Engineer: How does a nanobody grip a site made of small polar side chains, exposed backbone and acidic loops, with few hydrophobic patches? The target is a single-stranded DNA-binding protein from Thermomonas.

Target sequence: MKLQIEITATTATTKSGTTKAGKPWQIIEQGGMVTFPNGERRRSSLQLEADAPDLQPGIYEPKDDALYPGDFGSVQISMRAKNWQRVDSKSAGK

Starting nanobody: DVQLQASGGGSVQAGGSLRLSCVASQNIPPNVVMGWYRQVPGSQRERVALINNLGPILAGSVEGRFTISRDNAKNSIYLQMNNLKPEDSAVYYCRAELDDIYWGQGTQVTVSS

In silico complex, binder last:
């Protein structure tokens, strides 16, 4: 059973702010809707690397390398676009 | 609606420099992200550089060669492109992240070997 995100935004947008130590941060993300197996939907996004192209709108699923260990034995999932893959046929946009 | 007018493209030999300009039709608040994307025929647009009042973000492939800057008094952003390479050849588009995403018309950059 896989978590899916539908990327609905046609282009990425930037979030920015400052840390508590006063350092600026900026991230590039592309928005969509995550759907859980129980039918719940939440606004979500995938974070893009600065060099990565904007995503094609479509359905994405996490790759195996999206899973990583967290503190105290927790299992975490990466929301970076490089750890997700498009799974609908329109990803072929050739 | 905001209109973005890009200019400064042209042809240059590898190693050369160009400076792109983008003028907005109205004042753009400093916190609004503006920047440049580029597109080669047959490919999607790629992010090149972004800027707001917190500073720039540059694509790794152009870091060290390109500089983005902003002149709020002239409602303008600039892309200084140095040490140009043939792979930098593309149509360059100005972009603003306001209440919606606004794109300029694009300006052609051609770098010959």
């Amino acid at each position: 059973m896989k978590l899916q995100i539908e990327i609905t935004a046609t282009t990425a947008t930037t979030k920015s702010g400052t840390t508590k130590a006063g350092k600026p941060w900026q991230i590039i993300e592309q928005g969509g809707m995550v759907t859980f197996p129980n039918g719940e939907r939440r606004r979500s996004s995938l974070q893009l690397e600065a060099d990565a192209p904007d995503l094609q709108p479509g359905i994405y699923e996490p790759k195996d390398d999206a899973l990583y260990p967290g503190d105290f034995g927790s299992v975490q999932i990466s929301m970076r676009a490089k750890n997700w893959q498009r799974v609908d046929s329109k990803s072929a946009g050739k | 609606d905001v209109q973005l007018q890009a200019s400064g493209g042209g042809s240059v030999q590898a190693g050369g420099s160009l400076r792109l300009s983008c003028v907005a039709s109205q004042n753009i608040p400093p916190n609004v992200v503006m920047g440049w994307y580029r597109q080669v025929p047959g490919s999607q647009r790629e992010r090149v550089a972004l800027i707001n009042n917190l500073g720039p973000i540059l694509a790794g492939s152009v870091e060290g060669r390109f500089t983005i800057s902003r002149d709020n008094a002239k409602n303008s952003i600039y892309l200084q492109m140095n040490n140009l390479k043939p792979e930098d050849s593309a149509v360059y588009y100005c972009r603003a992240e306001l209440d919606d995403i606004y794109w300029g018309q694009g300006t052609q950059v051609t770098v010959s070997s």

Analyst: Largely through hydrogen bonds, which must be well placed to repay the cost of displacing water. The binder's CDRs lie mainly against the target's strands, while its framework residues Tyr37, Gln44 and Arg47 hold the loop carrying target Asp54. Numbering is sequential along each chain, without an antibody scheme. All structures and binding effects here are computed, not measured, and may be mistaken.

Engineer: What does V33Y+I57N do to that starting design?

Analyst: It is predicted to weaken binding greatly. In the starting design, binder Val33 in CDR1 rests on target Thr14, and Ile57 in CDR2 lies against target Gln26 and Ile28. The mutant has no reliable pose, so its contacts are unknown. Tyrosine may be too bulky, or asparagine too polar beside Ile28.

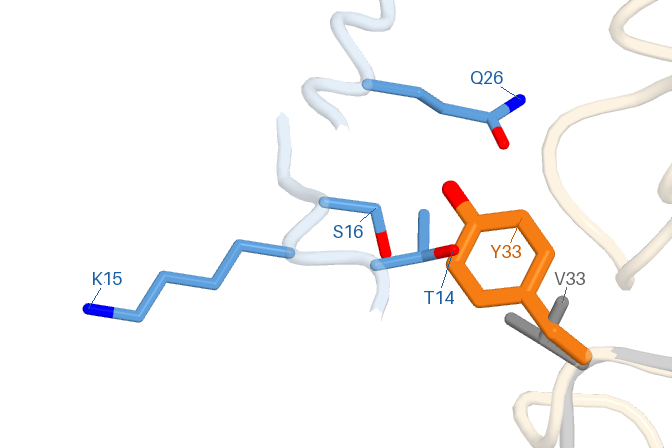
V33Y overlaid on the earlier pose near Thr14, Ser16 and Gln26, with the old side chain gray, the new one orange and target residues blue. Each close-up shows one of several predicted models, with close polar atoms joined by dashes; the text goes by what most predictions agree on, which may be fewer bonds.

Engineer: How about L50Y+E97F?

Analyst: The modelled interaction gets much weaker, with no dependable placement. Binder Leu50 in CDR2 normally covers target Ile28, while Glu97 in CDR3 touches Thr13 and hydrogen-bonds to Thr14's side chain and backbone. Phenylalanine cannot make those bonds, though tyrosine could also crowd Ile28.

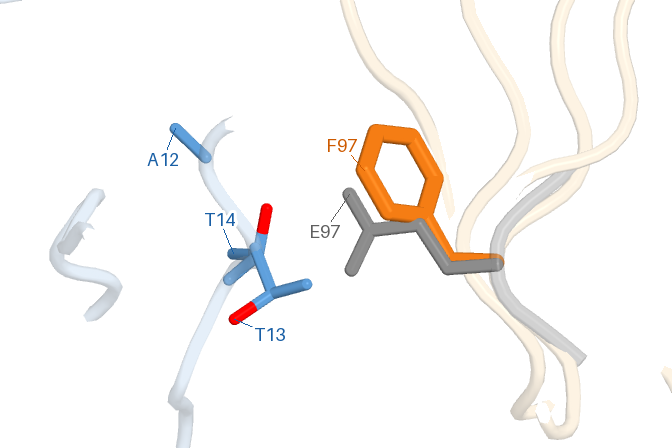
E97F overlaid on the earlier pose beside target Ala12, Thr13 and Thr14.

Engineer: And L54Q+P56Y, both in CDR2?

Analyst: That mutant is predicted to bind worse. Binder Leu54 sits on target Ser16, Gly17 and Pro24, and Pro56 grazes Gln26. The new arrangement is uncertain, but glutamine is more polar than leucine, and replacing proline may loosen the loop.

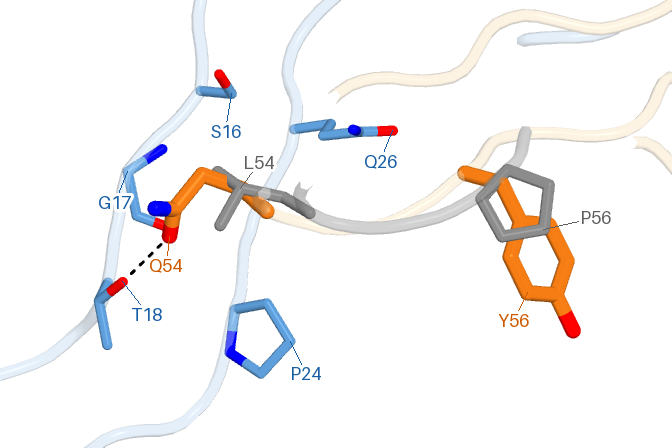
L54Q+P56Y with target Ser16, Gly17, Pro24 and Gln26.

Engineer: What happens with G55A+I101M?

Analyst: The pair is predicted to diminish binding. The starting binder's Gly55 backbone hydrogen-bonds to target Gln26, and Ile101 in CDR3 leans on Thr11. Alanine restricts the backbone and methionine is more flexible than isoleucine. Either might matter, but no trustworthy pose emerges.

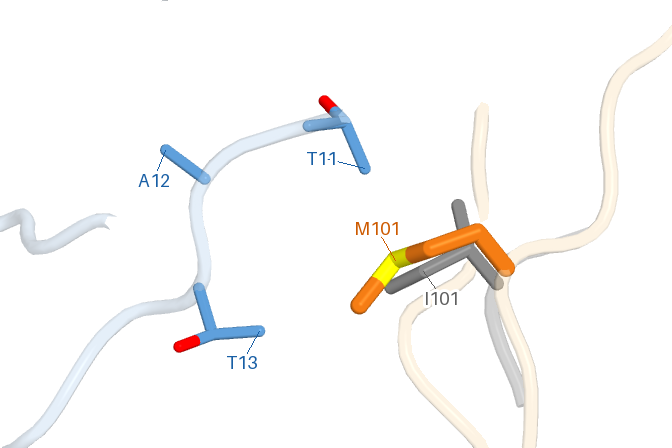
I101M beside target Thr11, Ala12 and Thr13.

Engineer: What if the pair is L54Q+A59L?

Analyst: The modelled interaction gets far weaker, and the binder's position is unresolved. Glutamine again replaces the leucine over target Pro24, while binder Ala59, at the end of CDR2, only brushes target Ala50 and Asp51 beforehand. Both glutamine mutants lose, but each carries a second mutation that could be responsible.

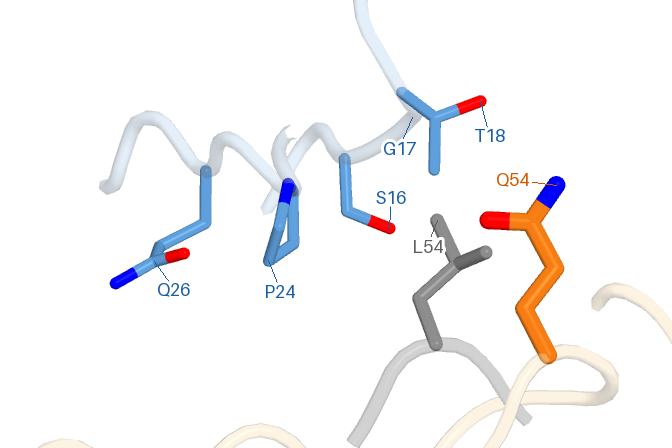
L54Q near target Ser16, Gly17 and Pro24.

Engineer: How does A59K+E97L fare?

Analyst: It is predicted to bind much worse, with no settled pose. A lysine near target Asp51 looks attractive, but leucine removes the binder carboxylate that bonds to Thr14. That loss is a plausible cause shared with the Phe97 mutant, although neither isolates it.

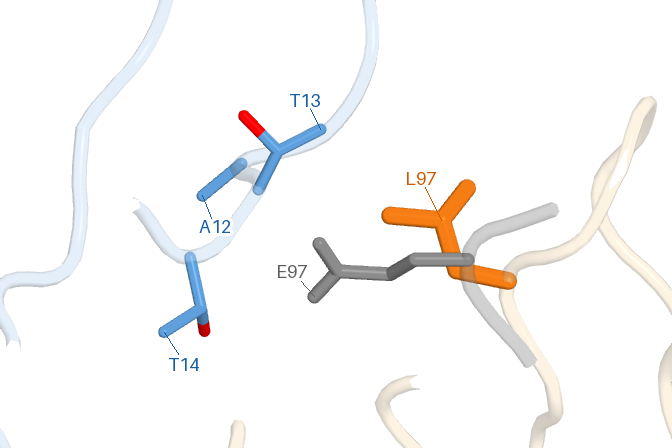
E97L beside target Ala12, Thr13 and Thr14.

Engineer: What about L54W+P56S?

Analyst: This is predicted to weaken binding. Tryptophan may be too large for binder Leu54's place over target Gly17 and Pro24, and serine frees the backbone that Pro56 constrains near Gln26. Without a credible pose, both explanations are guesses.

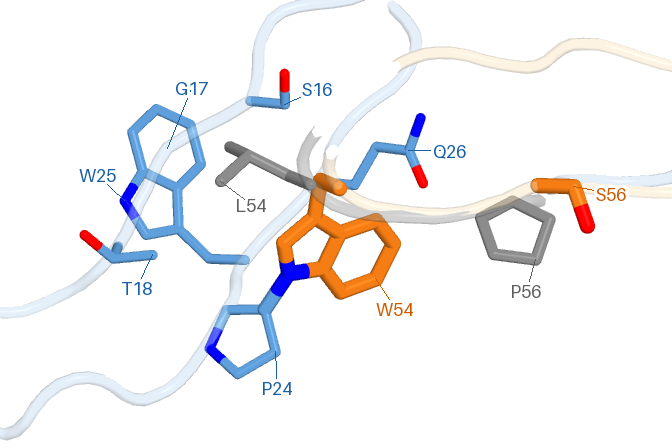
L54W+P56S with target Ser16, Gly17, Pro24 and Gln26.

Engineer: And L58D+R95K?

Analyst: Predicted binding diminishes sharply, and the mutant cannot be placed reliably. Binder Arg95 in CDR3 hydrogen-bonds to target Thr11 and the Ala12 backbone. Lysine keeps the charge but lacks arginine's broad array of donors. Meanwhile, replacing binder Leu58, which skims target Ala50, with aspartate brings negative charge toward an acidic loop.

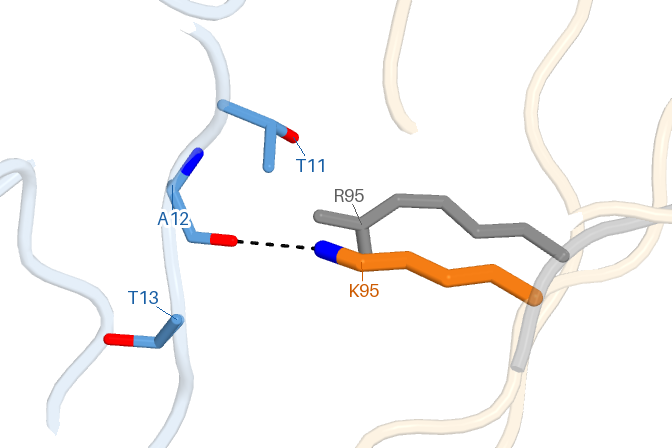
R95K beside target Thr11, Ala12 and Thr13.

Engineer: What does N52Y+L54V do in CDR2?

Analyst: It is predicted to bind far worse. Binder Asn52 sits just at the edge of target Ser16 and Gln26, where a tyrosine ring may not fit. Valine shortens the side chain over Gly17 and Pro24. The pose is too uncertain to separate their effects.

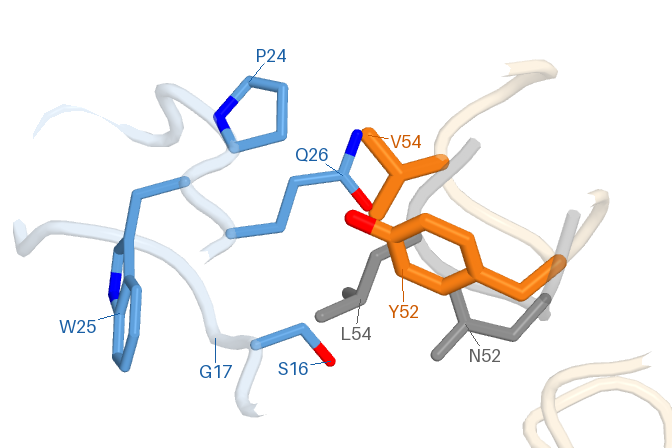
N52Y+L54V with target Ser16, Gly17, Pro24 and Gln26.

Engineer: What comes of G55T+I57V?

Analyst: The modelled interaction gets weaker and lacks a clear geometry. Threonine could distort the binder backbone that meets target Gln26, while valine offers less surface than Ile57 to Gln26 and Ile28.

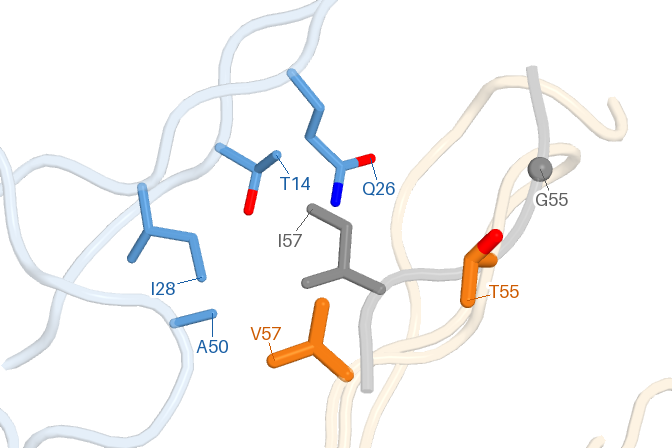
G55T+I57V near target Gln26, Ile28 and Ala50.

Engineer: What about L58Y alone?

Analyst: Predicted binding is essentially unchanged. Like leucine, the binder's tyrosine only skims target Ala50, so the ring adds little interface. The backbone hydrogen bond from binder Gly60 to target Asp51 disappears without an evident net cost. The starting design remains the current lead.

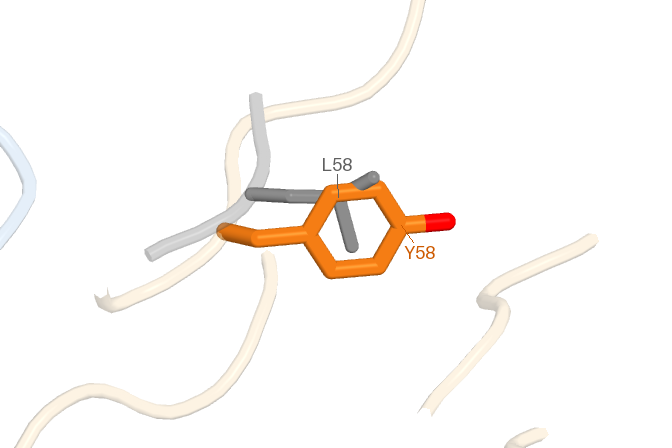
L58Y, with no target residue close enough to be drawn.

Engineer: And V33T alone?

Analyst: It is predicted to boost binding, and becomes the current lead. Threonine has nearly valine's shape, so it keeps the packing on target Thr14 while adding a hydrogen bond to it, which probably explains the gain. CDR2 also adjusts: binder Leu54 trades target Ser16 and Gly17 for Gln26, and Gly55 loses its backbone bond to Gln26.

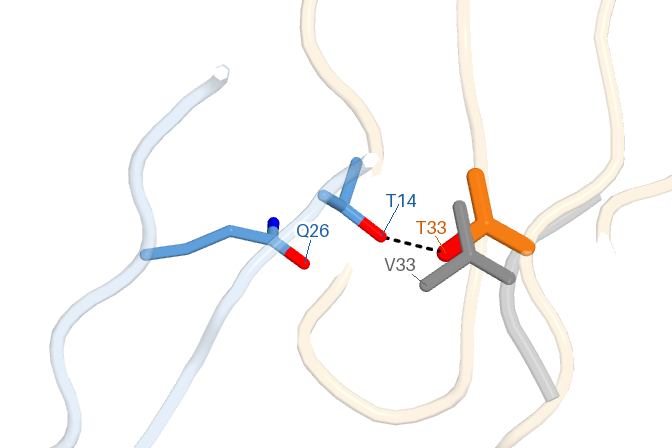
V33T with target Thr14 and Gln26.

Engineer: On that lead, what does I57L+R95Y do?

Analyst: It is predicted to weaken binding severely, leaving no convincing pose. Binder Ile57 in the lead fits against target Gln26, Ile28 and Ala50, and leucine branches differently. Tyrosine is unlikely to reproduce Arg95's bonds to target Thr11 and Ala12. Either change could be costly.

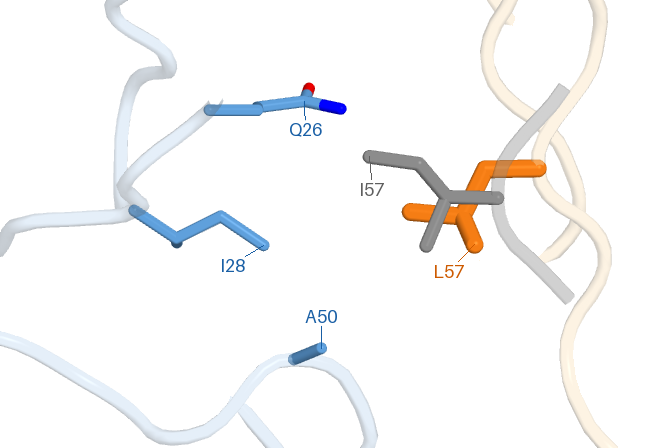
I57L beside target Gln26, Ile28 and Ala50.

Engineer: How about G55R+A59P?

Analyst: The mutant is predicted to bind worse. Binder Gly55 has no persistent contact in the lead, and arginine merely grazes target Gln26. Pro59 brushes Ala50, Asp51 and Ala52, where alanine brushes only Ala50. These light contacts don't explain the loss, though both mutations restrict the backbone.

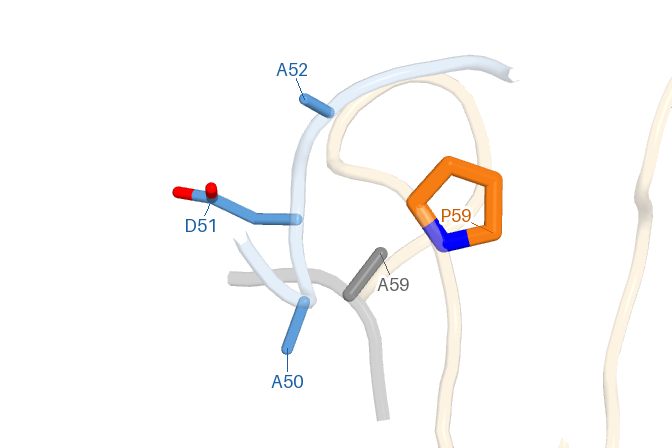
A59P near target Ala50, Asp51 and Ala52.

Engineer: What happens with L58Y+A59H?

Analyst: The modelled interaction gets stronger, so both join Thr33 in the current lead. Both old binder residues only skim target Ala50. Tyr58 stays peripheral, near Ala50 and Asp51, but His59 packs against Asp51, a reasonable neighbor for a polar ring. Histidine seems the likelier contributor, but L58Y's neutral result comes from a different background, so the credit stays shared.

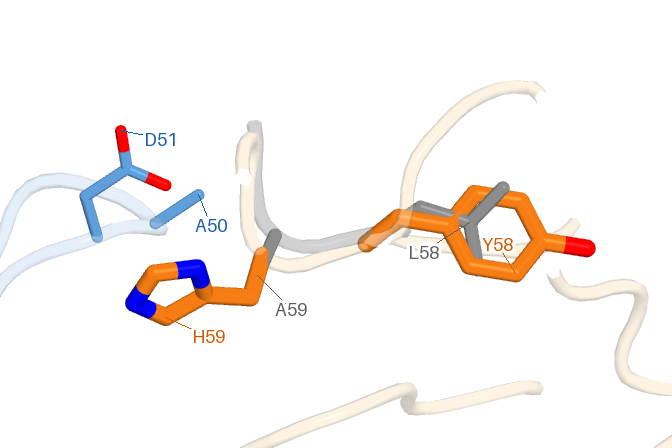
L58Y+A59H with target Ala50 and Asp51.

Engineer: And N52E+R95L?

Analyst: It is predicted to diminish binding greatly, and its placement is unreliable. Binder Asn52 in this lead hydrogen-bonds to target Gln26, and glutamate changes both reach and charge. Leucine's side chain cannot replace Arg95's bonds to target Thr11 and Ala12. Every Arg95 replacement accompanies a large predicted loss, though always with a partner mutation.

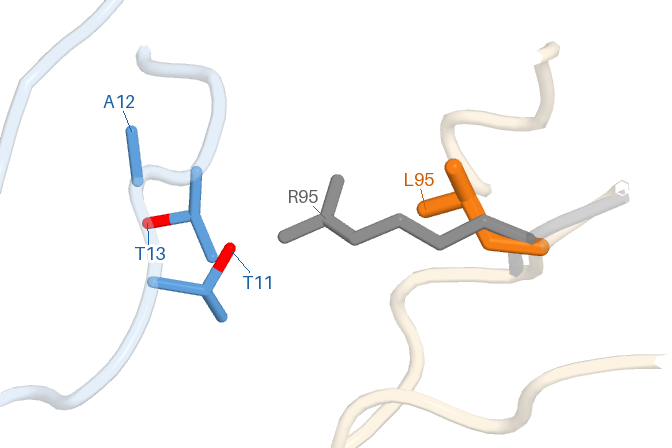
R95L overlaid on the earlier pose beside target Thr11, Ala12 and Thr13.

Engineer: What does N52T+L54V do?

Analyst: The pair is predicted to strengthen binding and is carried forward. Binder Thr52 keeps asparagine's hydrogen bond to target Gln26 and adds packing on Thr14. Val54 lies against Gly17, Pro24 and Gln26, where the lead's leucine rests on Gln26 alone, and binder Pro56 gains a backbone bond to Gln26. Valine also appears in the losing N52Y+L54V, so its value seems to depend on its neighbor or the background.

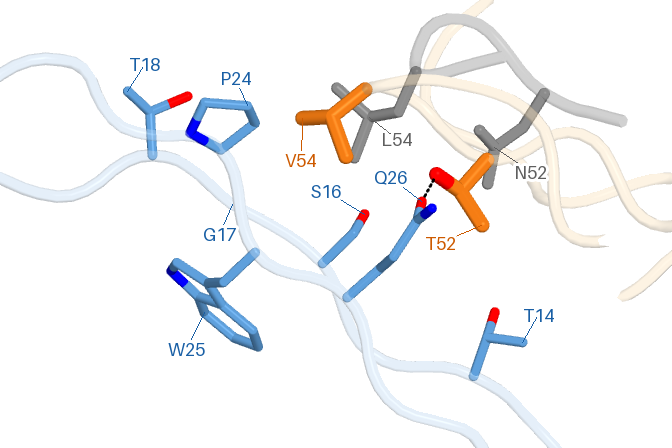
N52T+L54V with target Thr14, Gly17, Pro24 and Gln26.

Engineer: Where does that leave the design?

Analyst: The best overall is V33T+N52T+L54V+L58Y+A59H. It is predicted to bind far better than the start, with a confidently modelled interface.

Final nanobody: DVQLQASGGGSVQAGGSLRLSCVASQNIPPNVTMGWYRQVPGSQRERVALITNVGPIYHGSVEGRFTISRDNAKNSIYLQMNNLKPEDSAVYYCRAELDDIYWGQGTQVTVSS

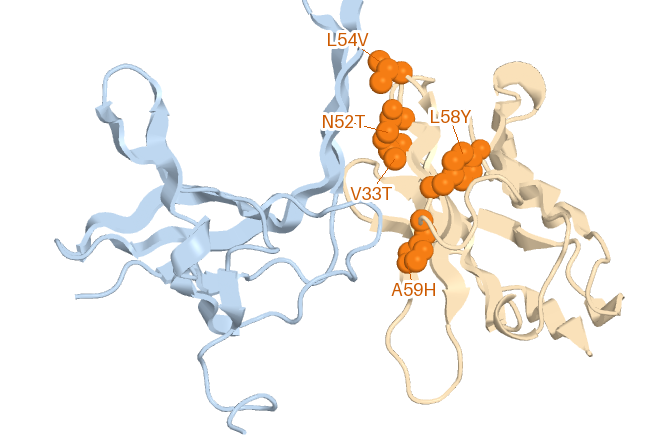
The final complex, with the target pale blue, the binder pale orange and the changed side chains as orange spheres.

Engineer: So what does this target want from a binder?

Analyst: The predictions favor compact side chains against its strands: threonine at binder positions 33 and 52, packing and hydrogen-bonding around target Thr14 and Gln26, with Val54 alongside over Gly17 and Pro24. Aliphatic Leu50 and Ile57 cover target Ile28, while Arg95, Glu97 and Ile101 hold the stretch from Thr11 to Thr14.

At the acidic loop, they favor His59 against target Asp51, with Tyr58 beside it. Binder Tyr37, Gln44 and Arg47 remain unchallenged anchors on Asp54, with Arg47 forming a salt bridge and also bonding to the loop's backbone.

They disfavor mutants that put large aromatics at binder positions 33, 50, 52 or 54, replace Gly55 or Pro56, alter Ile57, or give up Arg95 or Glu97. Those cautions come from paired mutations, so they are less certain for any single position than the case for Thr33.